Scientist: The site takes in a tryptophan at the very end of the target chain, alongside several helices. The target is a CipC-like antibiotic response protein from leotiomyceta, and the binder is an antibody Fv.

Target: MGFWDKNEDKYQQVYENDNFEENKSSFGHELIAGGAAFAGFKAFEDHQRKEGKPVSHQFAKELLAGFAGAEVDKLAETKGEDWFDREKAQHEAKKQAEHMYDEHYVNGQGANQYDPNQYGRPEHFDRRGW

Starting binder: VH: EVKLLESGGGLVKPGGSLKLSCTASGITLGGSKTSWVRQIPEKRLEWVASITGVGFPTYPDSVAGRFTISRDNVRNILYLQMSSLRSEDTALYYCARGVSLRYWGQGTLVTVSS VL: DIVMTQAAFSNPVTLGTSASISCRSTKSVDLFFLSGLLYWYLQKPGQSPQLLIYQTSNRASGVPNRFSSSGSGTDFTLRISRVEAEDVGVYYCAQDDLLVYTFGGGTKLEIK

This is the structural model for those sequences.
């Protein structure tokens, strides 16, 4: 099971949980981080594909980490008051987002840089109707 | 109980530099998004800089390349290093914490004038 | 670039009646579920801004239930039922697309 499938599952458990308040005490920072990495990647793709500009992998990953970290912050402030280890979740979310980036663009597409005009976004978003 | 206190404002000539500080008590800045927002008295609010919990900084075009946000998580202090200051940077500078900008300081006044 | 537009003044209201404050964006605010949503702030005379509403419709802690907010896409409304003297000030909307904050110009609430 790749990083995309694992983190999409974590996204479902956190973001699409009808029993969130009842279950949130069982969520660890790794579950939060995986969900946030998946959500943050979507926000990164939407942002970068509006611009359409190629950038280096290093720049793309730094920006992606920013989006993933911001999603952790929103979860901490929105669904509960610091109910998970925020610093560990942010560190893990960055790591998971970078793994997802490598899985799709570097390893899966053989891309030399992030180029929205050459490489399609991850199919996981299309399958969700996003 | 939560307090954010800005300091370091003052009078500076165009082209000059100034470093603002925001000291937090009753709340931890580390691991949280923290921001600078400025306001000319009785005019609109303008976002100036943010740094994420993981340390990723962002800026609007109006200050990019001139301002640098940083955070010392051990001392619980947020900084804004301003350089190449212009008259339009004259404002009251607020420190704010959280993605929702839930906590605000009192502001520190920066005046850029010849 | 997103622009958030607010009228500079509300219609003056009588204490105890309702007020509505509008905010319009040039682009849709809903870029993603928990991101790119709308916030409302009140700045009372001589004070720092204070958070009233986060994520379009949630009241911040300590905010009375006579404040409510609604809207989606490009059009958002803050409603204040039973306006009190302490509600006087400037109301700002803001959007957050995860990296950038954009504030409206502010709407001054006036009481007759």
């Amino acid at each position: 099971m790749g990083f995309w499938d694992k983190n999409e599952d974590k996204y479902q458990q956190v973001y699409e949980n009808d029993n969130f308040e009842e279950n949130k005490s069982s969520f660890g920072h790794e579950l939060i981080a995986g969900g946030a990495a998946f959500a943050g990647f979507k926000a990164f793709e939407d942002h970068q594909r509006k611009e359409g500009k190629p950038v280096s992998h290093q720049f793309a990953k730094e920006l992606l980490a920013g989006f993933a970290g911001a999603e952790v912050d929103k979860l901490a402030e929105t669904k509960g008051e610091d109910w998970f280890d925020r610093e560990k979740a942010q560190h893990e979310a960055k790591k998971q987002a970078e793994h997802m980036y490598d899985e799709h663009y570097v390893n899966g597409q053989g891309a030399n840089q992030y180029d929205p005009n050459q490489y399609g976004r991850p199919e996981h978003f299309d399958r969700r109707g996003w | 109980e939560v307090k954010l206190l800005e300091s370091g404002g003052g009078l500076v000539k165009p082209g000059g530099s100034l470093k603002l500080s925001c000291t937090a008590s009753g709340i931890t800045l580390g691991g949280s998004k923290t921001s600078w927002v400025r306001q000319i008295p009785e005019k609109r609010l303008e976002w100036v800089a943010s740094i994420t919990g993981v340390g990723f900084p962002t800026y609007p075009d109006s200050v990019a390349g001139r301002f640098t946000i940083s955070r010392d998580n051990v001392r619980n202090i947020l900084y804004l290093q301003m350089s190449s200051l212009r008259s339009e940077d004259t404002a009251l500078y607020y420190c704010a914490r959280g993605v929702s900008l839930r906590y605000w300081g009192q502001g520190t006044l920066v005046t850029v004038s010849s | 670039d997103i622009v958030m537009t607010q009228a500079a003044f509300s219609n003056p209201v009588t204490l105890g009646t309702s007020a509505s404050i509008s905010c319009r964006s040039t682009k849709s605010v809903d870029l993603f579920f928990l991101s790119g949503l709308l916030y409302w702030y009140l700045q009372k005379p001589g004070q720092s801004p204070q958070l009233l509403i986060y994520q379009t419709s949630n009241r911040a802690s300590g905010v009375p239930n006579r404040f409510s907010s609604s809207g989606s896409g490009t059009d958002f409304t803050l409603r204040i039922s039973r306006v009190e003297a302490e509600d006087v000030g400037v109301y700002y909307c803001a959007q957050d697309d995860l990296l950038v904050y954009t504030f409206g110009g502010g709407t001054k609430l006036e009481i007759k």

Colleague: All structures and outcomes here come from computed predictions, not measurements. Numbering runs sequentially along each chain. Binder residues are marked heavy or light, and the rest are the target's.

Scientist: Heavy Val54 rests on Gln90, and light Asp96 grazes Lys74. Would heavy Val54Leu/light Asp96Glu change binding?

Colleague: Yes, it is predicted to be stronger, and this becomes the working design. The leucine adds His91, and the glutamate forms a salt bridge with Lys74. Extra reach may help at either position.

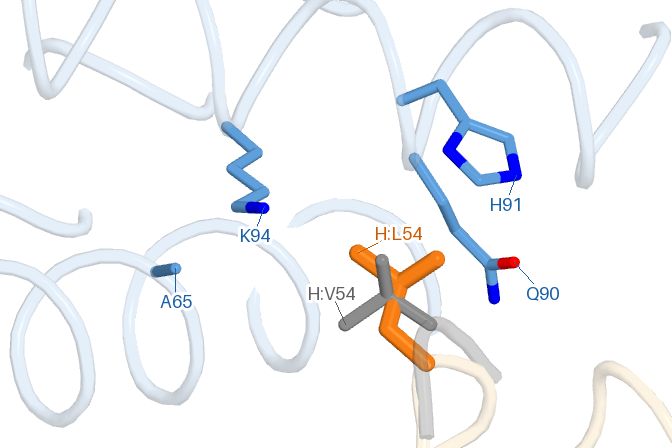
Heavy Val54Leu near Gln90, His91 and Lys94, with the old side chain gray, the new one orange and target residues blue. Dashes in these pictures mark polar contacts in a single prediction; the description keeps to bonds found in a majority of the models.

Scientist: Light Glu96 has that salt bridge, and light Leu99 lies against Phe67. What would you expect from light Glu96Val/Leu99Val?

Colleague: Expect much weaker binding. Neither valine keeps a steady contact, so they are probably too short, and one also gives up the charge.

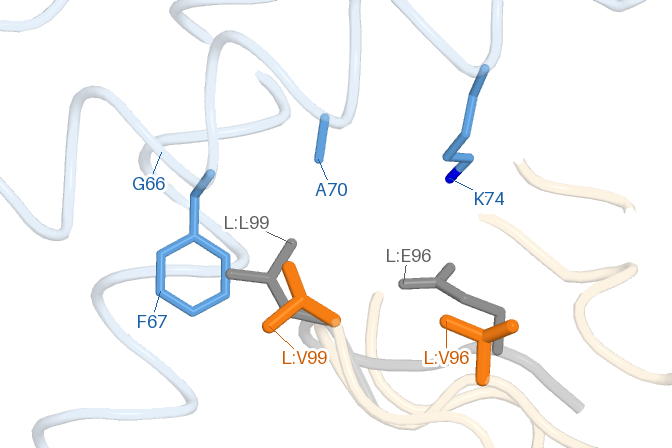
Light Glu96Val/Leu99Val near Phe67, Ala70 and Lys74.

Scientist: Does light Leu99Gln alone improve the fit at Phe67?

Colleague: No, predicted binding worsens sharply. Glutamine still meets Phe67 and adds Ala70, but a polar amide likely suits that nonpolar surface poorly.

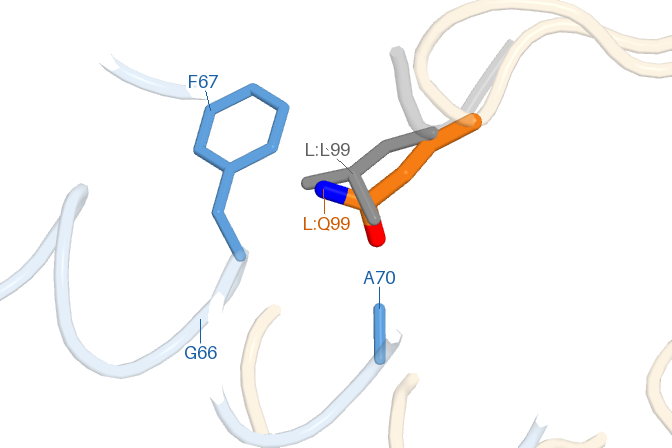
Light Leu99Gln near Phe67 and Ala70.

Scientist: Heavy Gly31 hydrogen-bonds to Gln90 through its backbone, and light Tyr54, in the framework, covers Thr78. Heavy Gly31Asp/light Tyr54Trp: good idea or bad?

Colleague: Neither, really. Modelled binding holds steady, and the working design stays. The aspartate adds a backbone bond to Arg86 and tryptophan still covers Thr78, but light Gln55 loses its bond to Lys74's backbone.

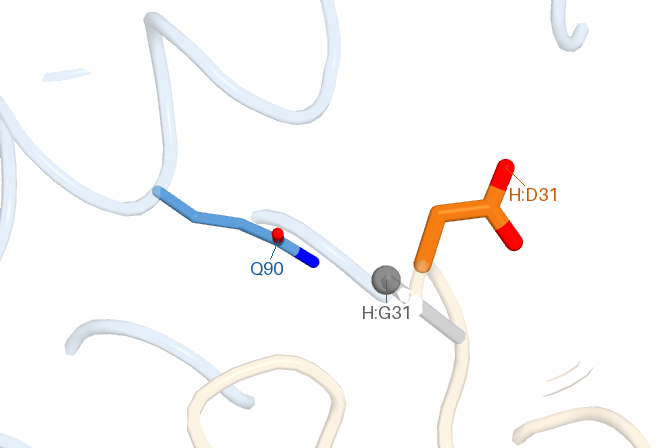
Heavy Gly31Asp near Gln90.

Scientist: Heavy Ser32 brushes Glu77 and Arg86, and heavy Gly98 brushes Glu77. Would heavy Ser32Ala/Gly98Asp make a difference?

Colleague: Yes, predicted binding is stronger, so both carry forward. The alanine only skims Arg86, while the aspartate forms a salt bridge with it. That attraction plausibly outweighs sitting against the like-charged Glu77.

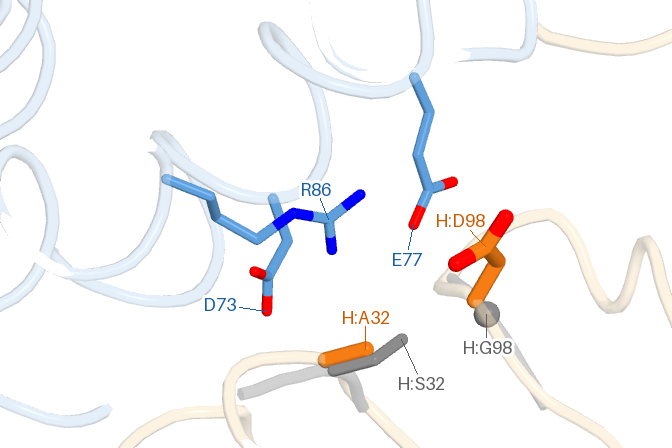
Heavy Ser32Ala/Gly98Asp near Asp73, Glu77 and Arg86.

Scientist: Light Tyr54 now both covers Thr78 and bonds to its backbone. What should I expect from light Tyr54Leu?

Colleague: Expect roughly unchanged binding, so tyrosine stays. Leucine loses both interactions and only grazes Glu77, suggesting they contribute little.

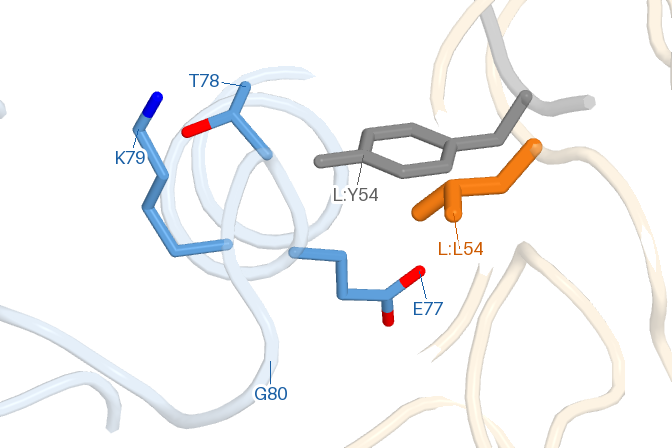
Light Tyr54Leu near Glu77, Thr78 and Lys79.

Scientist: Heavy Phe56, in CDR-H2, lies across Glu62, Leu63 and Gly66. Does heavy Phe56Lys complement that patch better?

Colleague: No, computed binding is far worse, and the lysine cannot be placed reliably. Glycine leaves a helix surface open, which probably favors a flat ring over a flexible charge, even with Glu62 nearby.

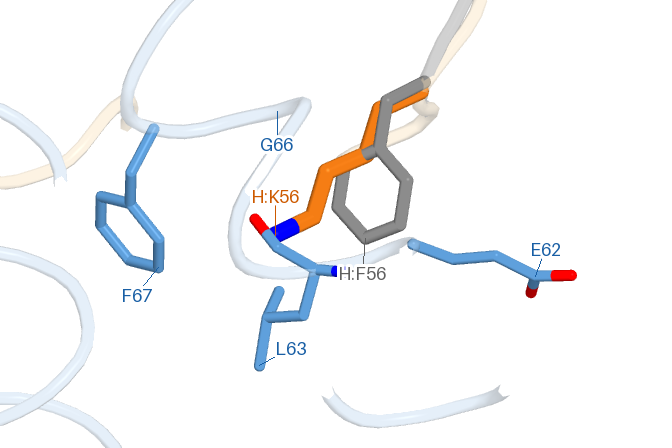
Heavy Phe56Lys, laid onto the earlier design's pose, near Glu62, Leu63 and Gly66.

Scientist: Heavy Arg102 touches Gly80, and light Leu98 sits on Ala43 and Phe67. Is heavy Arg102Tyr/light Leu98Ile a good idea?

Colleague: A bad one, with a steep predicted drop. Tyrosine only skims Lys79, and isoleucine keeps Phe67 but trades Ala43 for Ala70. Either lost contact could be responsible.

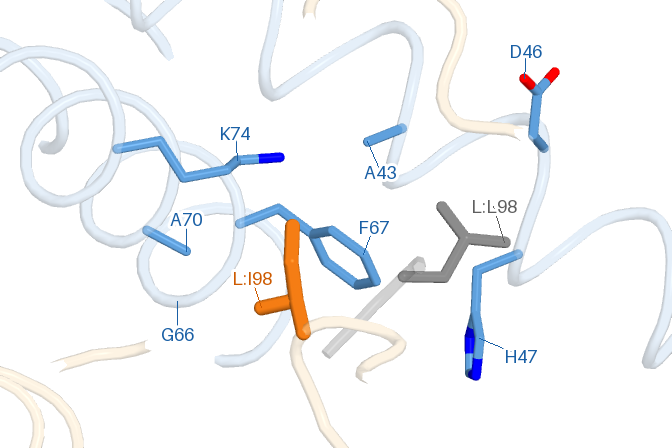
Light Leu98Ile near Ala43, Phe67 and Ala70.

Scientist: With light Tyr54 on Thr78 and light Leu98 on Ala43 and Phe67, would light Tyr54Asn/Leu98Asn alter binding?

Colleague: Yes, it is modelled as weaker. Light Asn54 merely grazes Glu77, and light Asn98 keeps only Phe67. Light Tyr54Leu gives up the Thr78 contacts harmlessly, so I suspect the polar residue beside Phe67, though it isn't tested alone.

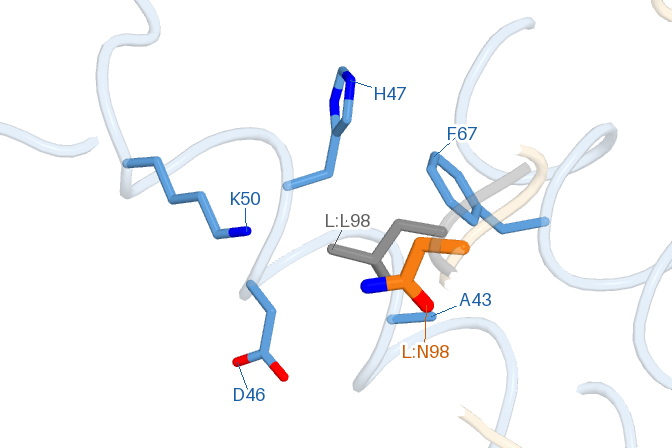
Light Leu98Asn near Ala43, His47 and Phe67.

Scientist: Heavy Phe56 lies on the Leu63 patch, and light Glu96 pairs with Lys74. What would you expect of heavy Phe56Tyr/light Glu96Arg?

Colleague: Much weaker binding, likely. Neither new residue can be positioned with confidence. Arginine might repel Lys74, or the added hydroxyl might fit poorly, but the two can't be separated.

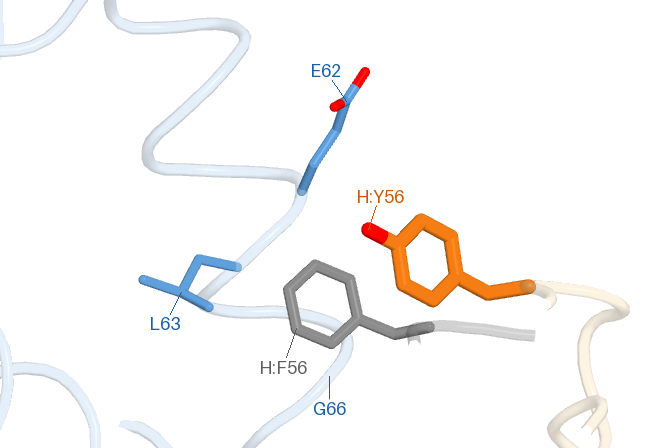
Heavy Phe56Tyr near Glu62, Leu63 and Gly66.

Scientist: Heavy Lys33 skims Asp73 and Arg86. Heavy Val99, in CDR-H3, contacts Asp73, Lys74 and Glu77, with a backbone bond to the last. Does heavy Lys33Arg/Val99Leu improve the fit?

Colleague: Yes, predicted binding improves, giving a new working design. The arginine remains marginal, while leucine keeps the backbone bond and extends to Ala70, perhaps covering that helix better.

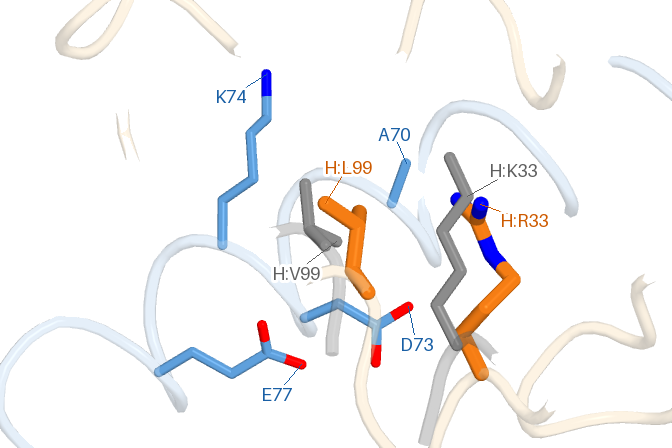
Heavy Lys33Arg/Val99Leu near Ala70, Asp73, Lys74 and Glu77.

Scientist: Heavy Asp98 pairs with Arg86, and light Phe33 nestles among Tyr11, Ala39, Lys42 and the terminal Trp130. Heavy Asp98Glu/light Phe33Gly: good or bad?

Colleague: Bad. Predicted affinity plunges and the binder shifts position. Glutamate loses the salt bridge and just grazes Lys94, while glycine holds nothing steadily. Both losses may matter.

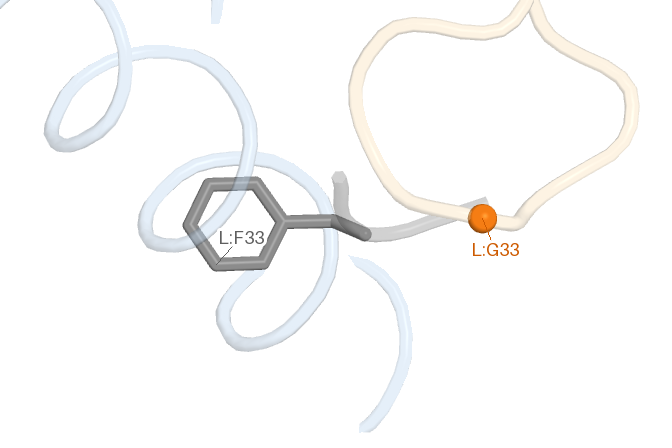
Light Phe33Gly, with the old binder laid onto the new pose and no target residue close enough to draw.

Scientist: Heavy Gly31 has its backbone bond to Gln90, and heavy Asp98 its bridge to Arg86. Would heavy Gly31Asn/Asp98Gly bind any differently?

Colleague: Yes, far more weakly in the prediction. Asparagine preserves the bond, but glycine only brushes Glu77. The missing salt bridge is the likelier cause, since its arrival accompanies an earlier gain.

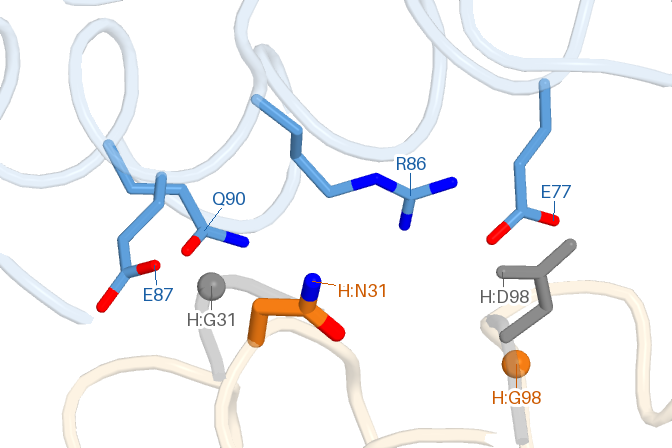
Heavy Gly31Asn/Asp98Gly near Glu77, Arg86 and Gln90.

Scientist: Light Leu34, in CDR-L1, leans on Tyr15 and Lys74. What would you expect from light Leu34Ala?

Colleague: Expect stronger binding, and it joins the working design. Alanine settles against Ala70, Glu71 and Lys74, with a backbone bond to Glu71. The smaller side chain seemingly lets the loop approach the helix. Elsewhere, heavy Phe56 gains Phe59, and heavy Arg102 bonds to the backbone of Thr78 and Lys79.

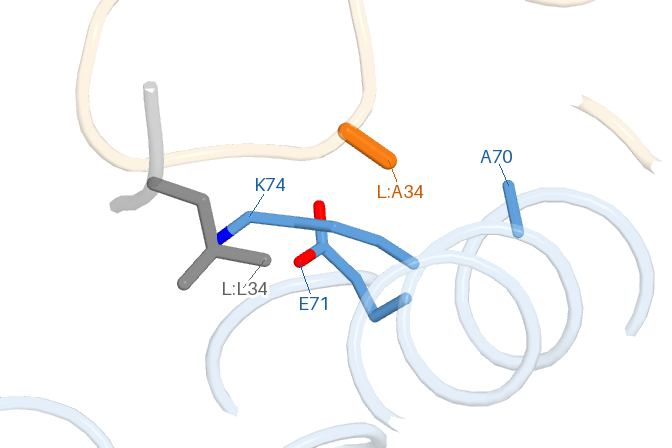
Light Leu34Ala, with the old binder laid onto the new pose, near Ala70, Glu71 and Lys74.

Scientist: Heavy Leu99 now covers Ala70 and Asp73, and light Phe33 contacts Tyr11, Ala39, Glu71 and Trp130. Does heavy Leu99Asp/light Phe33Arg improve complementarity?

Colleague: No, modelled binding is much worse, and the pose moves. Aspartate gains a salt bridge to Lys74, but arginine leaves the ring's partners for Tyr15. The new bridge apparently cannot repay the packing lost at both positions.

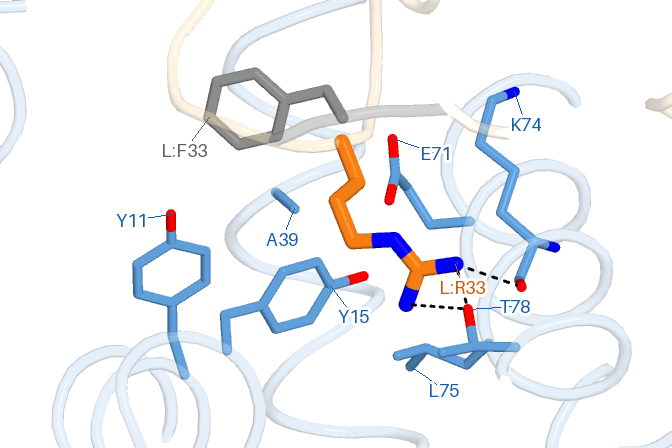
Light Phe33Arg near Tyr11, Tyr15, Ala39 and Glu71.

Scientist: And taking that leucine on Ala70 and Asp73 back to valine, heavy Leu99Val: good idea or bad?

Colleague: Bad, as predicted affinity drops. Valine keeps the backbone bond to Glu77 and touches Asp73 and Lys74, but misses Ala70. This isolates a benefit of leucine, probably its reach.

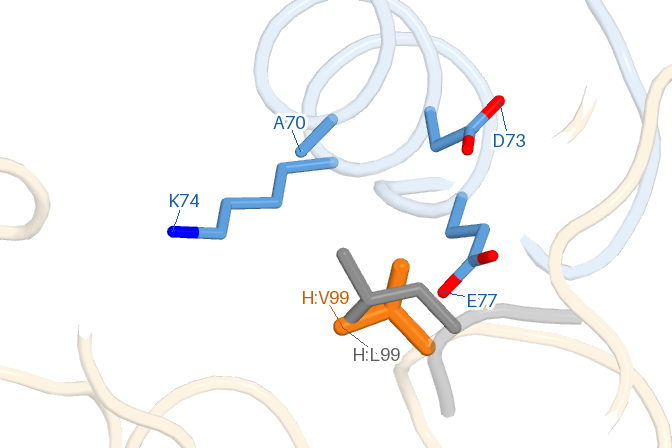
Heavy Leu99Val near Ala70, Asp73, Lys74 and Glu77.

Scientist: Heavy Arg102 bonds to the backbone at Thr78 and Lys79, and light Phe33 sits by Tyr11 and Trp130. Would heavy Arg102His/light Phe33Ile change binding?

Colleague: Yes, it is predicted to be far weaker. Histidine makes no steady contact, while isoleucine retains Tyr11, Ala39 and Trp130 but trades Glu71 for Lys42. The lost hydrogen bonds, the lost ring or both could explain it.

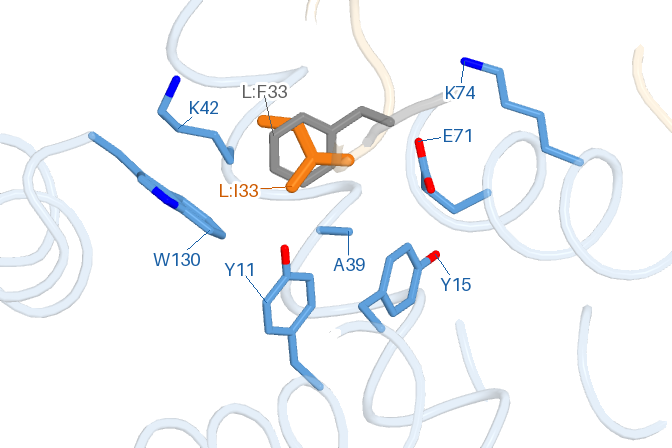
Light Phe33Ile near Tyr11, Ala39, Lys42 and Trp130.

Scientist: Which design comes out best overall?

Colleague: The one combining heavy Ser32Ala/Lys33Arg/Val54Leu/Gly98Asp/Val99Leu with light Leu34Ala/Asp96Glu. It is predicted to bind far better than the start, with a confidently modelled interface.

Its sequence is: VH: EVKLLESGGGLVKPGGSLKLSCTASGITLGGARTSWVRQIPEKRLEWVASITGLGFPTYPDSVAGRFTISRDNVRNILYLQMSSLRSEDTALYYCARDLSLRYWGQGTLVTVSS VL: DIVMTQAAFSNPVTLGTSASISCRSTKSVDLFFASGLLYWYLQKPGQSPQLLIYQTSNRASGVPNRFSSSGSGTDFTLRISRVEAEDVGVYYCAQEDLLVYTFGGGTKLEIK

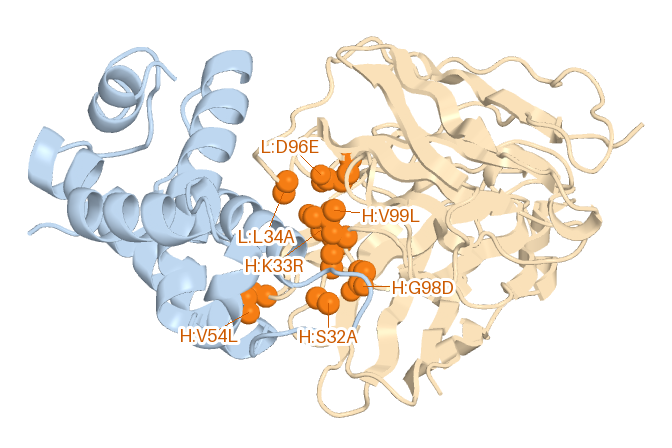
The whole final complex, with the target pale blue, the binder pale orange and side chains that differ from the start as orange spheres.

Scientist: So what does this target want from a binder?

Colleague: The predictions favor nonpolar cover along its helices: heavy Phe56 on Phe59 and Leu63, heavy Leu99 on Ala70 and Asp73, and light Leu98 and Leu99 around Phe67. They also favor a small residue at light 34, where the backbone can meet Glu71.

From combined substitutions, and so less certainly, they favor heavy Asp98 facing Arg86, heavy Leu54 by Gln90 and His91, heavy Arg102 reaching the Thr78 loop, and light Phe33 by Tyr11 and Trp130. Light Glu96 is worth keeping too, although its bridge to Lys74 is not among the final design's main contacts. Light 54 appears tolerant.

Avoid polar side chains against Phe67, lysine in place of heavy Phe56, a shorter residue at heavy 99, and giving up established packing for a new salt bridge.